Q: The target is a redoxin domain-containing protein from Halobacteria, with this sequence: MLEIGDDAPDVTAPMATPEAARETDRGSYTGDDVREFSLSDPLEDGPVVLAFYPGVFSRTCTRELCELRDWKADLADLDAPLYGVSVDSPWSLLAFIDEYDLQYPLVSGFNNDVIDDFGVRREDSIMRGIANRAVFVVAPDGTVTYTWKATEPLTFPDTDEVEAAVAEAAGTK

The starting design is a 65-residue minibinder: SPAEDALRDFERRLRLLMDAMKNDFANVDAMRGGMSEEEYRDYSRNALRVHIPYFMEIYIEYLQQ

Here is the predicted structure of the unmutated complex.
């Protein structure tokens, strides 16, 4: 897993956005509905929050997405964009954004190295290959300035902790 | 009953996973004309592989009910 002080890799990956999900009928998503995520793009405007999660089809599929949505809502004053990241295909992510009315984009680790580049791929269980739940803050200079990894199911870091990390990263331009 | 509820939840989750797999295969097939043979093979394999951990989780969690 990446550590504080490491350079975040310049990742590109497919991305499901709320806007694209709402423009198309559910279950009809194609490649034309998929956007491209590049980490360097939002970093031009300030710190970026990446929230890795196991996926939309996990045991707690509805709970995973609801917990992430609720945790994002508790970050209402966050002065940084937040991206969810999982191994799911971009078409599955578009469908889930629409189904659960999510207000943030989801980045797809499908057929790319994003999960491995951050070192959050689960390696030692029958669930190997999915992402561990983890949160990173990346400063505008591309440096990782905050890390958190879940030790218990369905947990997220303290929102005050993440907000403080974002404020600090923004101040270190 | 709790047992009947657990079985219905298992079946619902499995159905969602299967529908997602079918949609992924349909999209990979639609993209074939723009791919090399190696690219198509990798996407097809990954469209199947990405769902295996979820199937295992759904099944193990059902058995633990």
């Amino acid at each position: 897993m990446l550590e504080i002080g490491d350079d975040a890799p310049d990742v590109t990956a497919p991305m499901a956005t709320p806007e694209a999900a709402r423009e198309t009928d559910r279950g009809s998503y194609t490649g034309d509905d998929v956007r491209e995520f590049s980490l360097s793009d939002p970093l031009e405007d300030g710190p970026v929050v990446l929230a890795f999660y196991p996926g939309v089809f996990s045991r707690t599929c509805t709970r995973e997405l609801c917990e992430l949505r609720d945790w994002k809502a508790d970050l209402a004053d966050l002065d940084a964009p937040l991206y969810g990241v999982s191994v799911d295909s971009p078409w599955s992510l578009l469908a889930f954004i629409d189904e659960y009315d999510l207000q943030y984009p989801l980045v797809s680790g499908f057929n790319n190295d994003v999960i491995d580049d951050f070192g959050v791929r689960r390696e030692d269980s029958i669930m190997r290959g999915i992402a561990n739940r983890a949160v990173f803050v990346v400063a505008p200079d591309g440096t990782v300035t905050y890390t958190w990894k879940a030790t218990e199911p369905l947990t997220f870091p303290d929102t005050d902790e993440v907000e403080a990390a974002v404020a600090e990263a923004a101040g270190t331009k | 009953s709790p047992a009947e509820d657990a079985l219905r939840d298992f079946e619902r989750r499995l159905r969602l996973l299967m529908d997602a797999m079918k949609n992924d295969f349909a999209n990979v097939d639609a993209m074939r004309g723009g791919m090399s043979e190696e690219e198509y093979r990798d996407y097809s394999r990954n469209a199947l592989r990405v769902h295996i951990p979820y199937f295992m989780e759904i099944y193990i969690e059902y058995l633990q009910q």

What site does it cover?

A: Its two helices lie across loops and helical stretches of the target, where nonpolar F57, W91, F110, M127 and I130 mix with polar R59, D88 and S89. All structures and binding outcomes here are predictions from modeled complexes, not measurements. Each design is compared with the best so far, called the template.

Q: Summarise the effect of N to V at position 27, Y to F at 43 and M to I at 56.

A: Predicted binding is reduced, so the template stays. In it, binder N27 hydrogen-bonds to the backbone of target Y29 and touches W91, Y43 meets target F110 and N111, and M56 meets target I126. The variant cannot be placed reliably, and no single substitution can be blamed.

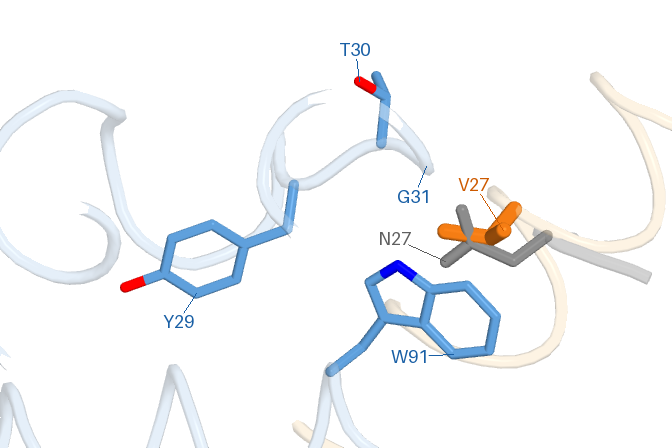
N to V at position 27, with the old side chain gray, the new one orange, and target residues including Y29 and W91 blue. Dashes in these pictures mark polar contacts in a single prediction; the text follows the consensus of the predictions, so the two can differ.

Q: Do R to S at position 13, Y to Q at 43 and E to W at 61 give the target a stronger partner?

A: No, a weaker one is predicted, with an uncertain placement. Binder R13 hydrogen-bonds to the backbone of target R59, while binder E61 pairs with its charge. Losing those contacts, or the ring against target F110, could explain the drop.

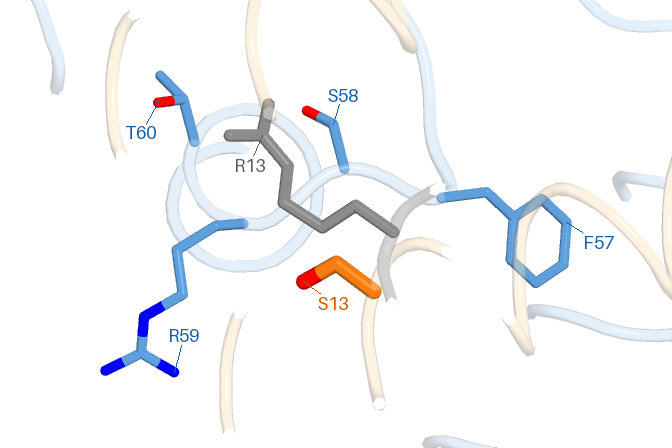
R to S at position 13, near target F57 and R59.

Q: Explain what A to M at position 47 and Y to Q at 54 do.

A: They leave predicted binding about unchanged. Methionine reaches target F110, which alanine only grazes. Glutamine keeps tyrosine's contact with target F57 and hydrogen bond to D88, but loses target P54, G55 and S58. Gains and losses may cancel, and neither substitution is kept.

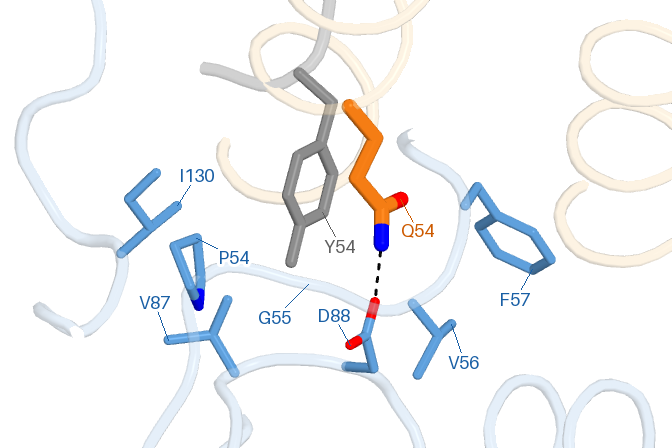
Y to Q at position 54, near target F57 and D88.

Q: Might Y to L at position 54 alone make binding poorer?

A: No; binding should be similar, and the template stays. Leucine touches target I130 and gives up tyrosine's contacts, including hydrogen bonds to target D88 and the P54 backbone. Those bonds may add little, or new ones from binder R13 to target F57 and T62 may compensate.

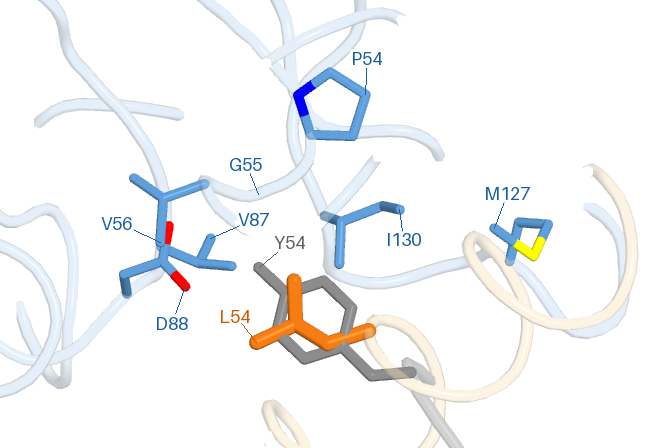
Y to L at position 54, near target D88 and I130.

Q: Is it true that P to I at position 53, Y to L at 54 and M to I at 56 leave binding unaffected?

A: No, predicted binding rises greatly, and this becomes the template. Binder I53 meets target M127 and I130 as proline does, L54 rests on target G55, and position 56 shifts from target I126 to M127. Binder R12 gains a salt bridge to target E99 and a hydrogen bond to Y100. Proline disrupts helical hydrogen bonding, so replacing it may steady the second helix, though its effect is not isolated.

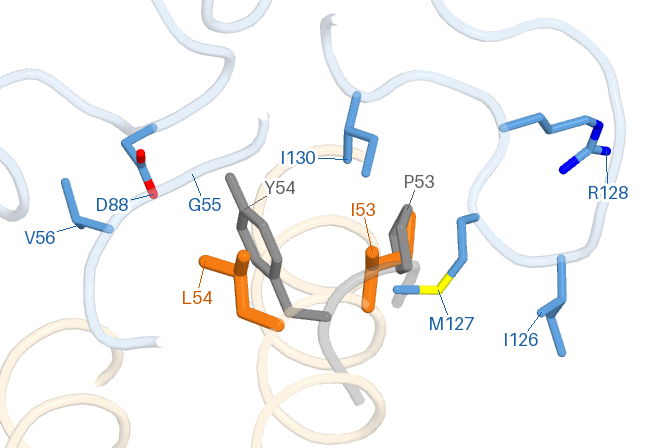
Y to L at position 54 and P to I at 53, near target G55, M127 and I130.

Q: True or false: E to I at position 57 strengthens binding.

A: True, predicted binding improves, and the substitution joins the template. Glutamate hydrogen-bonds to target S58, whereas isoleucine lies against target M127. A nonpolar side chain probably suits that methionine and avoids the cost of partly burying a charge.

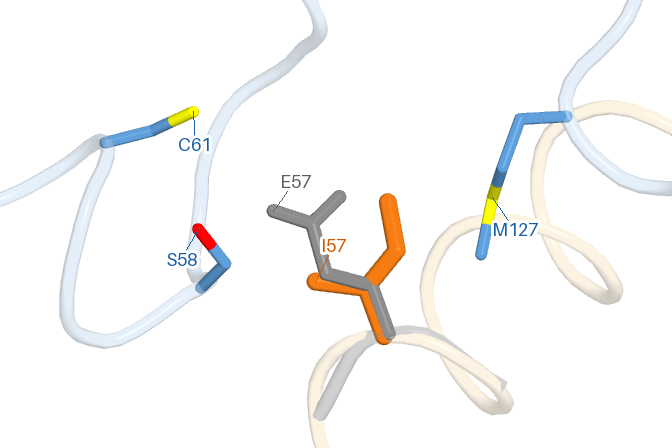
E to I at position 57, near target S58 and M127.

Q: What is the consequence of D to L at position 24, I to D at 53 and E to H at 61?

A: Greatly reduced binding is predicted, with no dependable arrangement of the complex. In the template, D24 hydrogen-bonds to target S89 and S92, I53 touches target I130, and E61 bonds to target R59 and T60. Leucine cannot replace such bonds, and aspartate brings charge to a nonpolar patch; either may hurt.

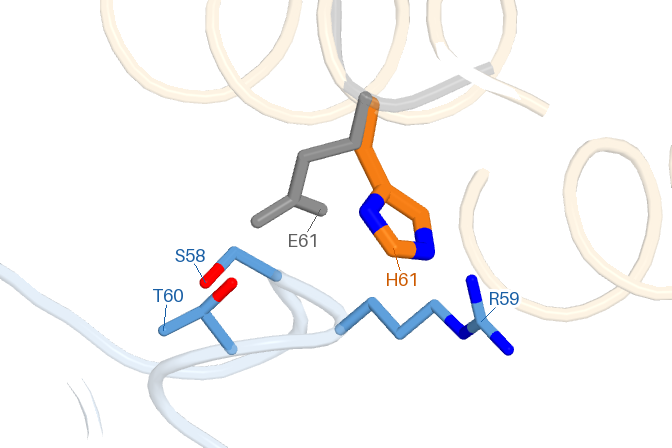
E to H at position 61, laid onto the template's pose near target S58, R59 and T60.

Q: Do A to K at position 20, Y to M at 43 and N to G at 46 make a stronger partner?

A: No, a far weaker one is expected, and its placement is unclear. Binder A20 fits against target F57 and S92, where lysine may be too large. Binder Y43 and N46 both touch target F110. Glycine removes asparagine's hydrogen bond to target N111 and may also loosen the helix.

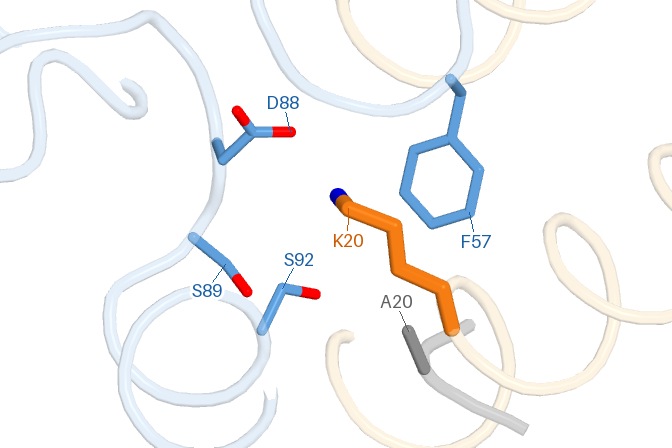
A to K at position 20, near target F57 and S92.

Q: Explain what V to L at position 28 does.

A: It leaves predicted binding essentially unchanged and is not kept. Neither side chain holds a lasting contact with the target here, which probably explains the tolerance.

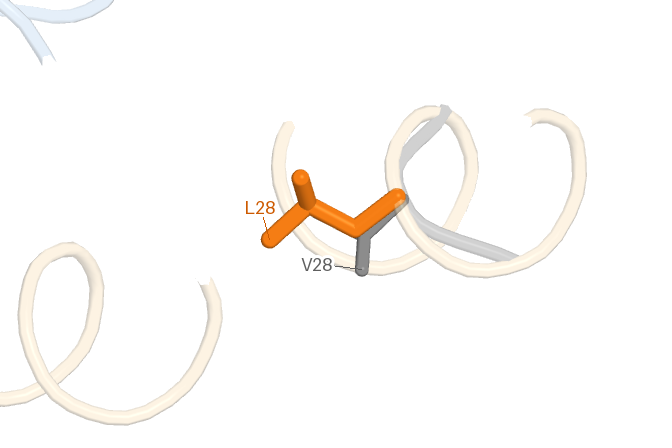
V to L at position 28, with no target residue close enough to draw.

Q: Might D to R at position 24 and R to I at 49 give poorer binding?

A: Yes, much poorer binding is expected, without a trustworthy pose. A long, positive side chain replaces the short acid that bonds to target S89 and S92. Isoleucine removes binder R49's possible repulsion with target R128, but also its hydrogen bond to that residue's backbone. The effects cannot be separated.

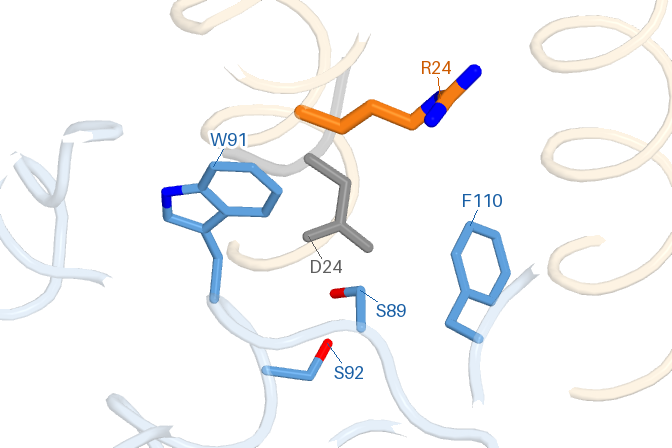
D to R at position 24, near target S89, W91 and S92.

Q: Would N to R at position 27 leave binding unaffected?

A: No, predicted binding drops. Arginine keeps asparagine's contacts with target Y29 and W91 and adds T30. However, binder N23 loses its hydrogen bond to target Y29, and binder M31 leaves target W91, suggesting that the larger residue disturbs its neighbours.

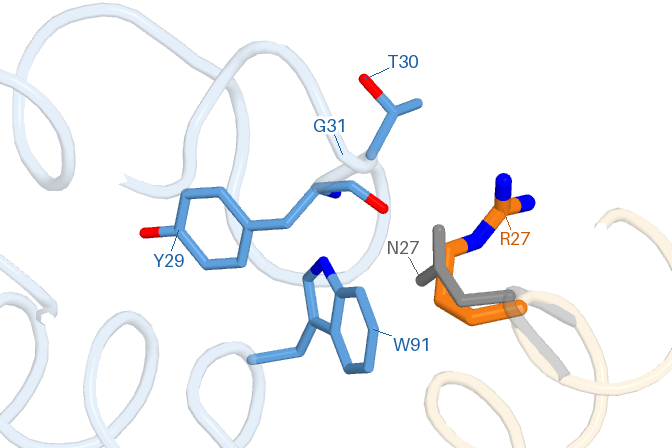
N to R at position 27, near target Y29, T30 and W91.

Q: True or false: L to F at position 17 with E to Q at 61 strengthens binding.

A: False; predicted binding is essentially unchanged, and the template stays. Either residue at 17 only brushes target F57. Glutamine retains glutamate's hydrogen bonds to target R59 and T60, so those bonds may matter more than the charge.

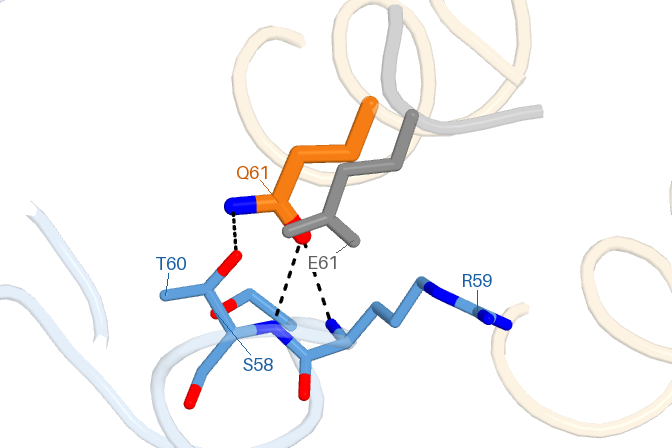
E to Q at position 61, near target R59 and T60.

Q: Summarise the effect of D to V at position 24, I to L at 56 and E to Q at 61.

A: Predicted binding falls sharply, and the binder's position is uncertain. Glutamine at 61 is tolerated in the previous design, and binder I56 only skims target I126 and M127. Suspicion therefore falls on valine, whose side chain cannot hydrogen-bond to target S89 and S92.

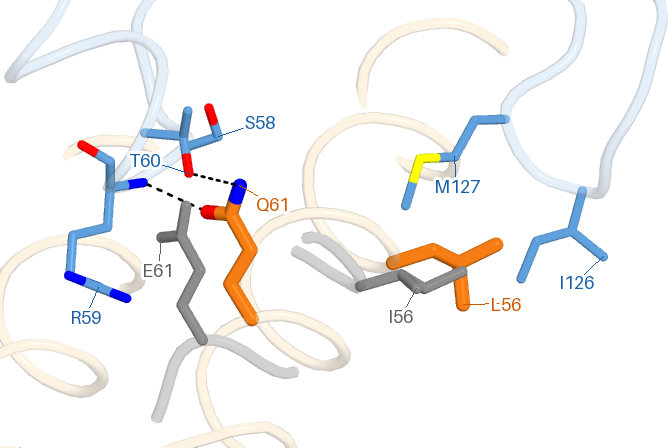
E to Q at position 61 and I to L at 56, near target R59, T60, I126 and M127.

Q: Does the target gain a stronger partner from R to W at position 13, N to W at 27 and I to Y at 58?

A: No, a much weaker one is predicted, with no convincing fit. In the template, R13 hydrogen-bonds to target F57 and T62, N27 bonds to target Y29, and I58 nestles against target F57 and S58. The bulky rings may crowd these spots and break the bonds.

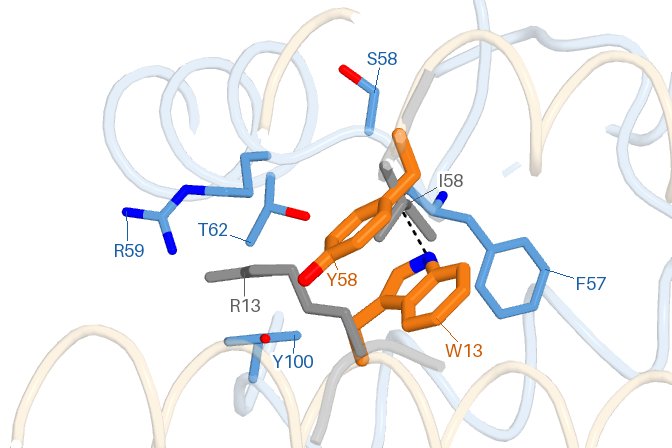
R to W at position 13 and I to Y at 58, near target F57, S58 and T62.

Q: What do Y to M at position 43 and A to L at 47 do?

A: They enhance predicted binding, and both enter the template. Methionine keeps tyrosine's contact with target F110 and adds N111. Leucine, like alanine, touches target F110, but offers the ring more nonpolar surface. Binder D24 also gains contact with target W91 and a bond to the S92 backbone.

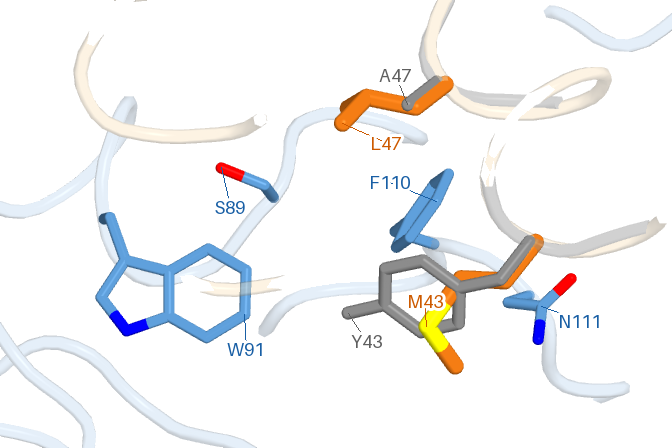
Y to M at position 43 and A to L at 47, near target F110 and N111.

Q: Might S to G at position 1, P to D at 2 and M to Y at 43 weaken binding?

A: No; binding should be similar, so the template stands. Positions 1 and 2 have no stable target contact before or after. Tyrosine keeps target F110 but loses N111, and its tolerance suggests that binder L47 supplies most of the preceding gain.

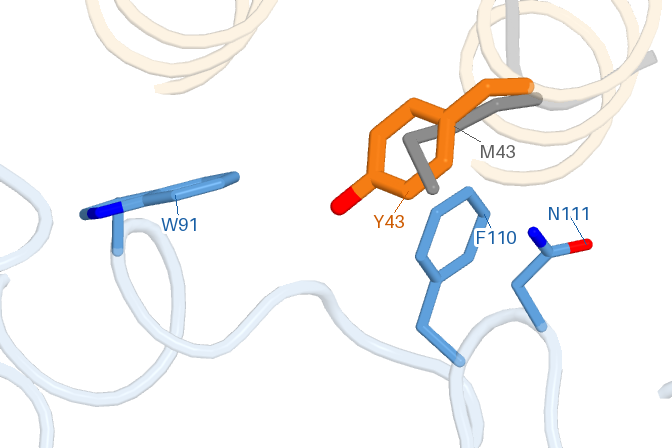
M to Y at position 43, near target F110 and N111.

Q: Is binding unaffected by L to F at position 17, I to L at 58 and I to L at 60?

A: Yes, essentially unaffected in the prediction, and none is kept. Positions 17 and 60 remain at the fringes of target F57 and M127, respectively. Position 58 loosens against target F57 and S58, perhaps offset by binder V28 reaching target W91.

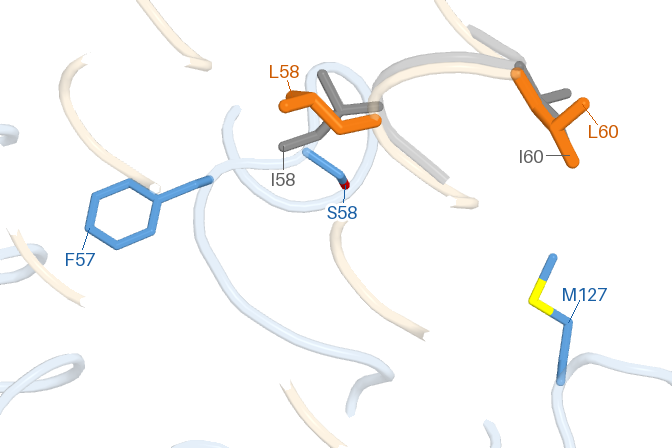
I to L at positions 58 and 60, near target F57, S58 and M127.

Q: True or false: L to S at position 17 with M to Y at 43 strengthens binding.

A: False; expected binding is about the same, and the template stays. Serine, like leucine, hardly reaches target F57, which may explain why position 17 accepts such different residues. Tyrosine again holds target F110 without N111.

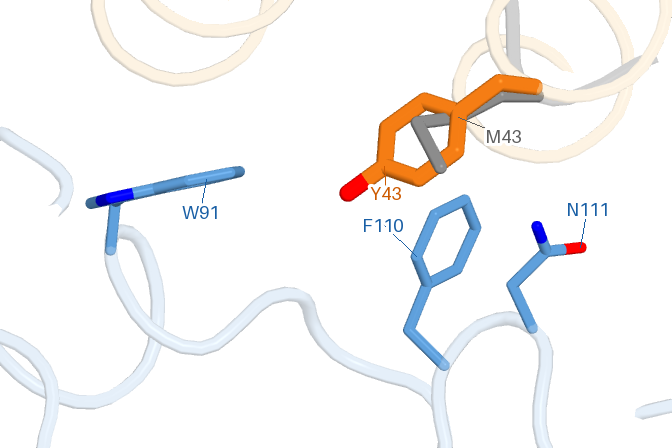
M to Y at position 43, near target W91, F110 and N111.

Q: Summarise the effect of I to L at position 57 and Q to W at 65.

A: Predicted binding is about unaltered, so neither is adopted. Position 57 trades target M127 for S58 while staying nonpolar. Tryptophan lies against target R59 as glutamine does, with no evident benefit from its size.

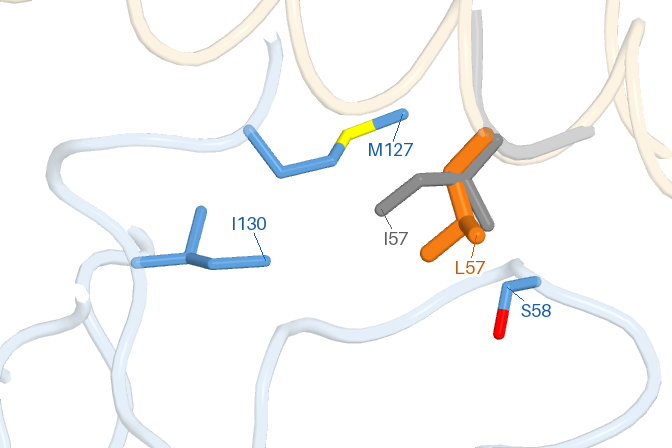
I to L at position 57, near target S58 and M127.

Q: Which design ranks best overall?

A: The one combining P to I at position 53, Y to L at 54, M to I at 56, E to I at 57, Y to M at 43 and A to L at 47. It is predicted to bind far better than the start, with a confidently modeled interface: SPAEDALRDFERRLRLLMDAMKNDFANVDAMRGGMSEEEYRDMSRNLLRVHIILFIIIYIEYLQQ

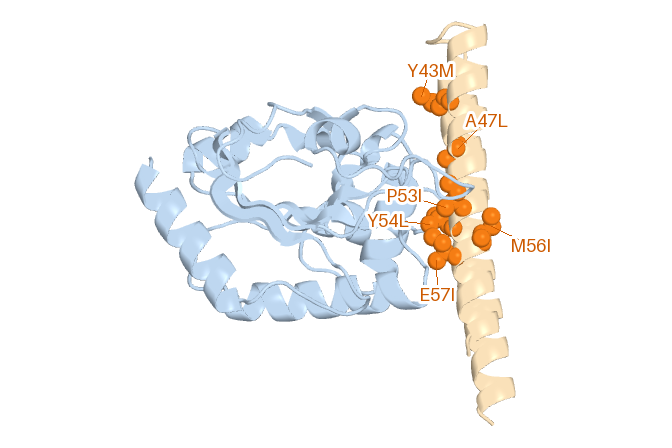
The final complex, with the target pale blue, the binder pale orange and side chains that differ from the start as orange spheres.

Q: What does this target want from a binder?

A: The predictions favor a largely nonpolar face on the second helix: L47 and V50 against target F110, L54 against target G55, I58 against target F57, and isoleucines at 53, 56 and 57 over target I126, M127 and I130. Position 43 accepts methionine or tyrosine, and 57 also accepts leucine.

Around that face, they favor well-placed polar groups: R12 for target E99, R13 for target T62 and the F57 backbone, D24 for target S89 and S92, N23 and N27 for the target Y29 backbone, N46 for target N111, and glutamate or glutamine at 61 for target R59 and T60.

They disfavor glutamate at 57 and arginine at 27. On the less direct evidence of combined substitutions, they also argue against replacing D24, putting proline or aspartate at 53 or glycine at 46, and adding bulk at 13, 20 or 58.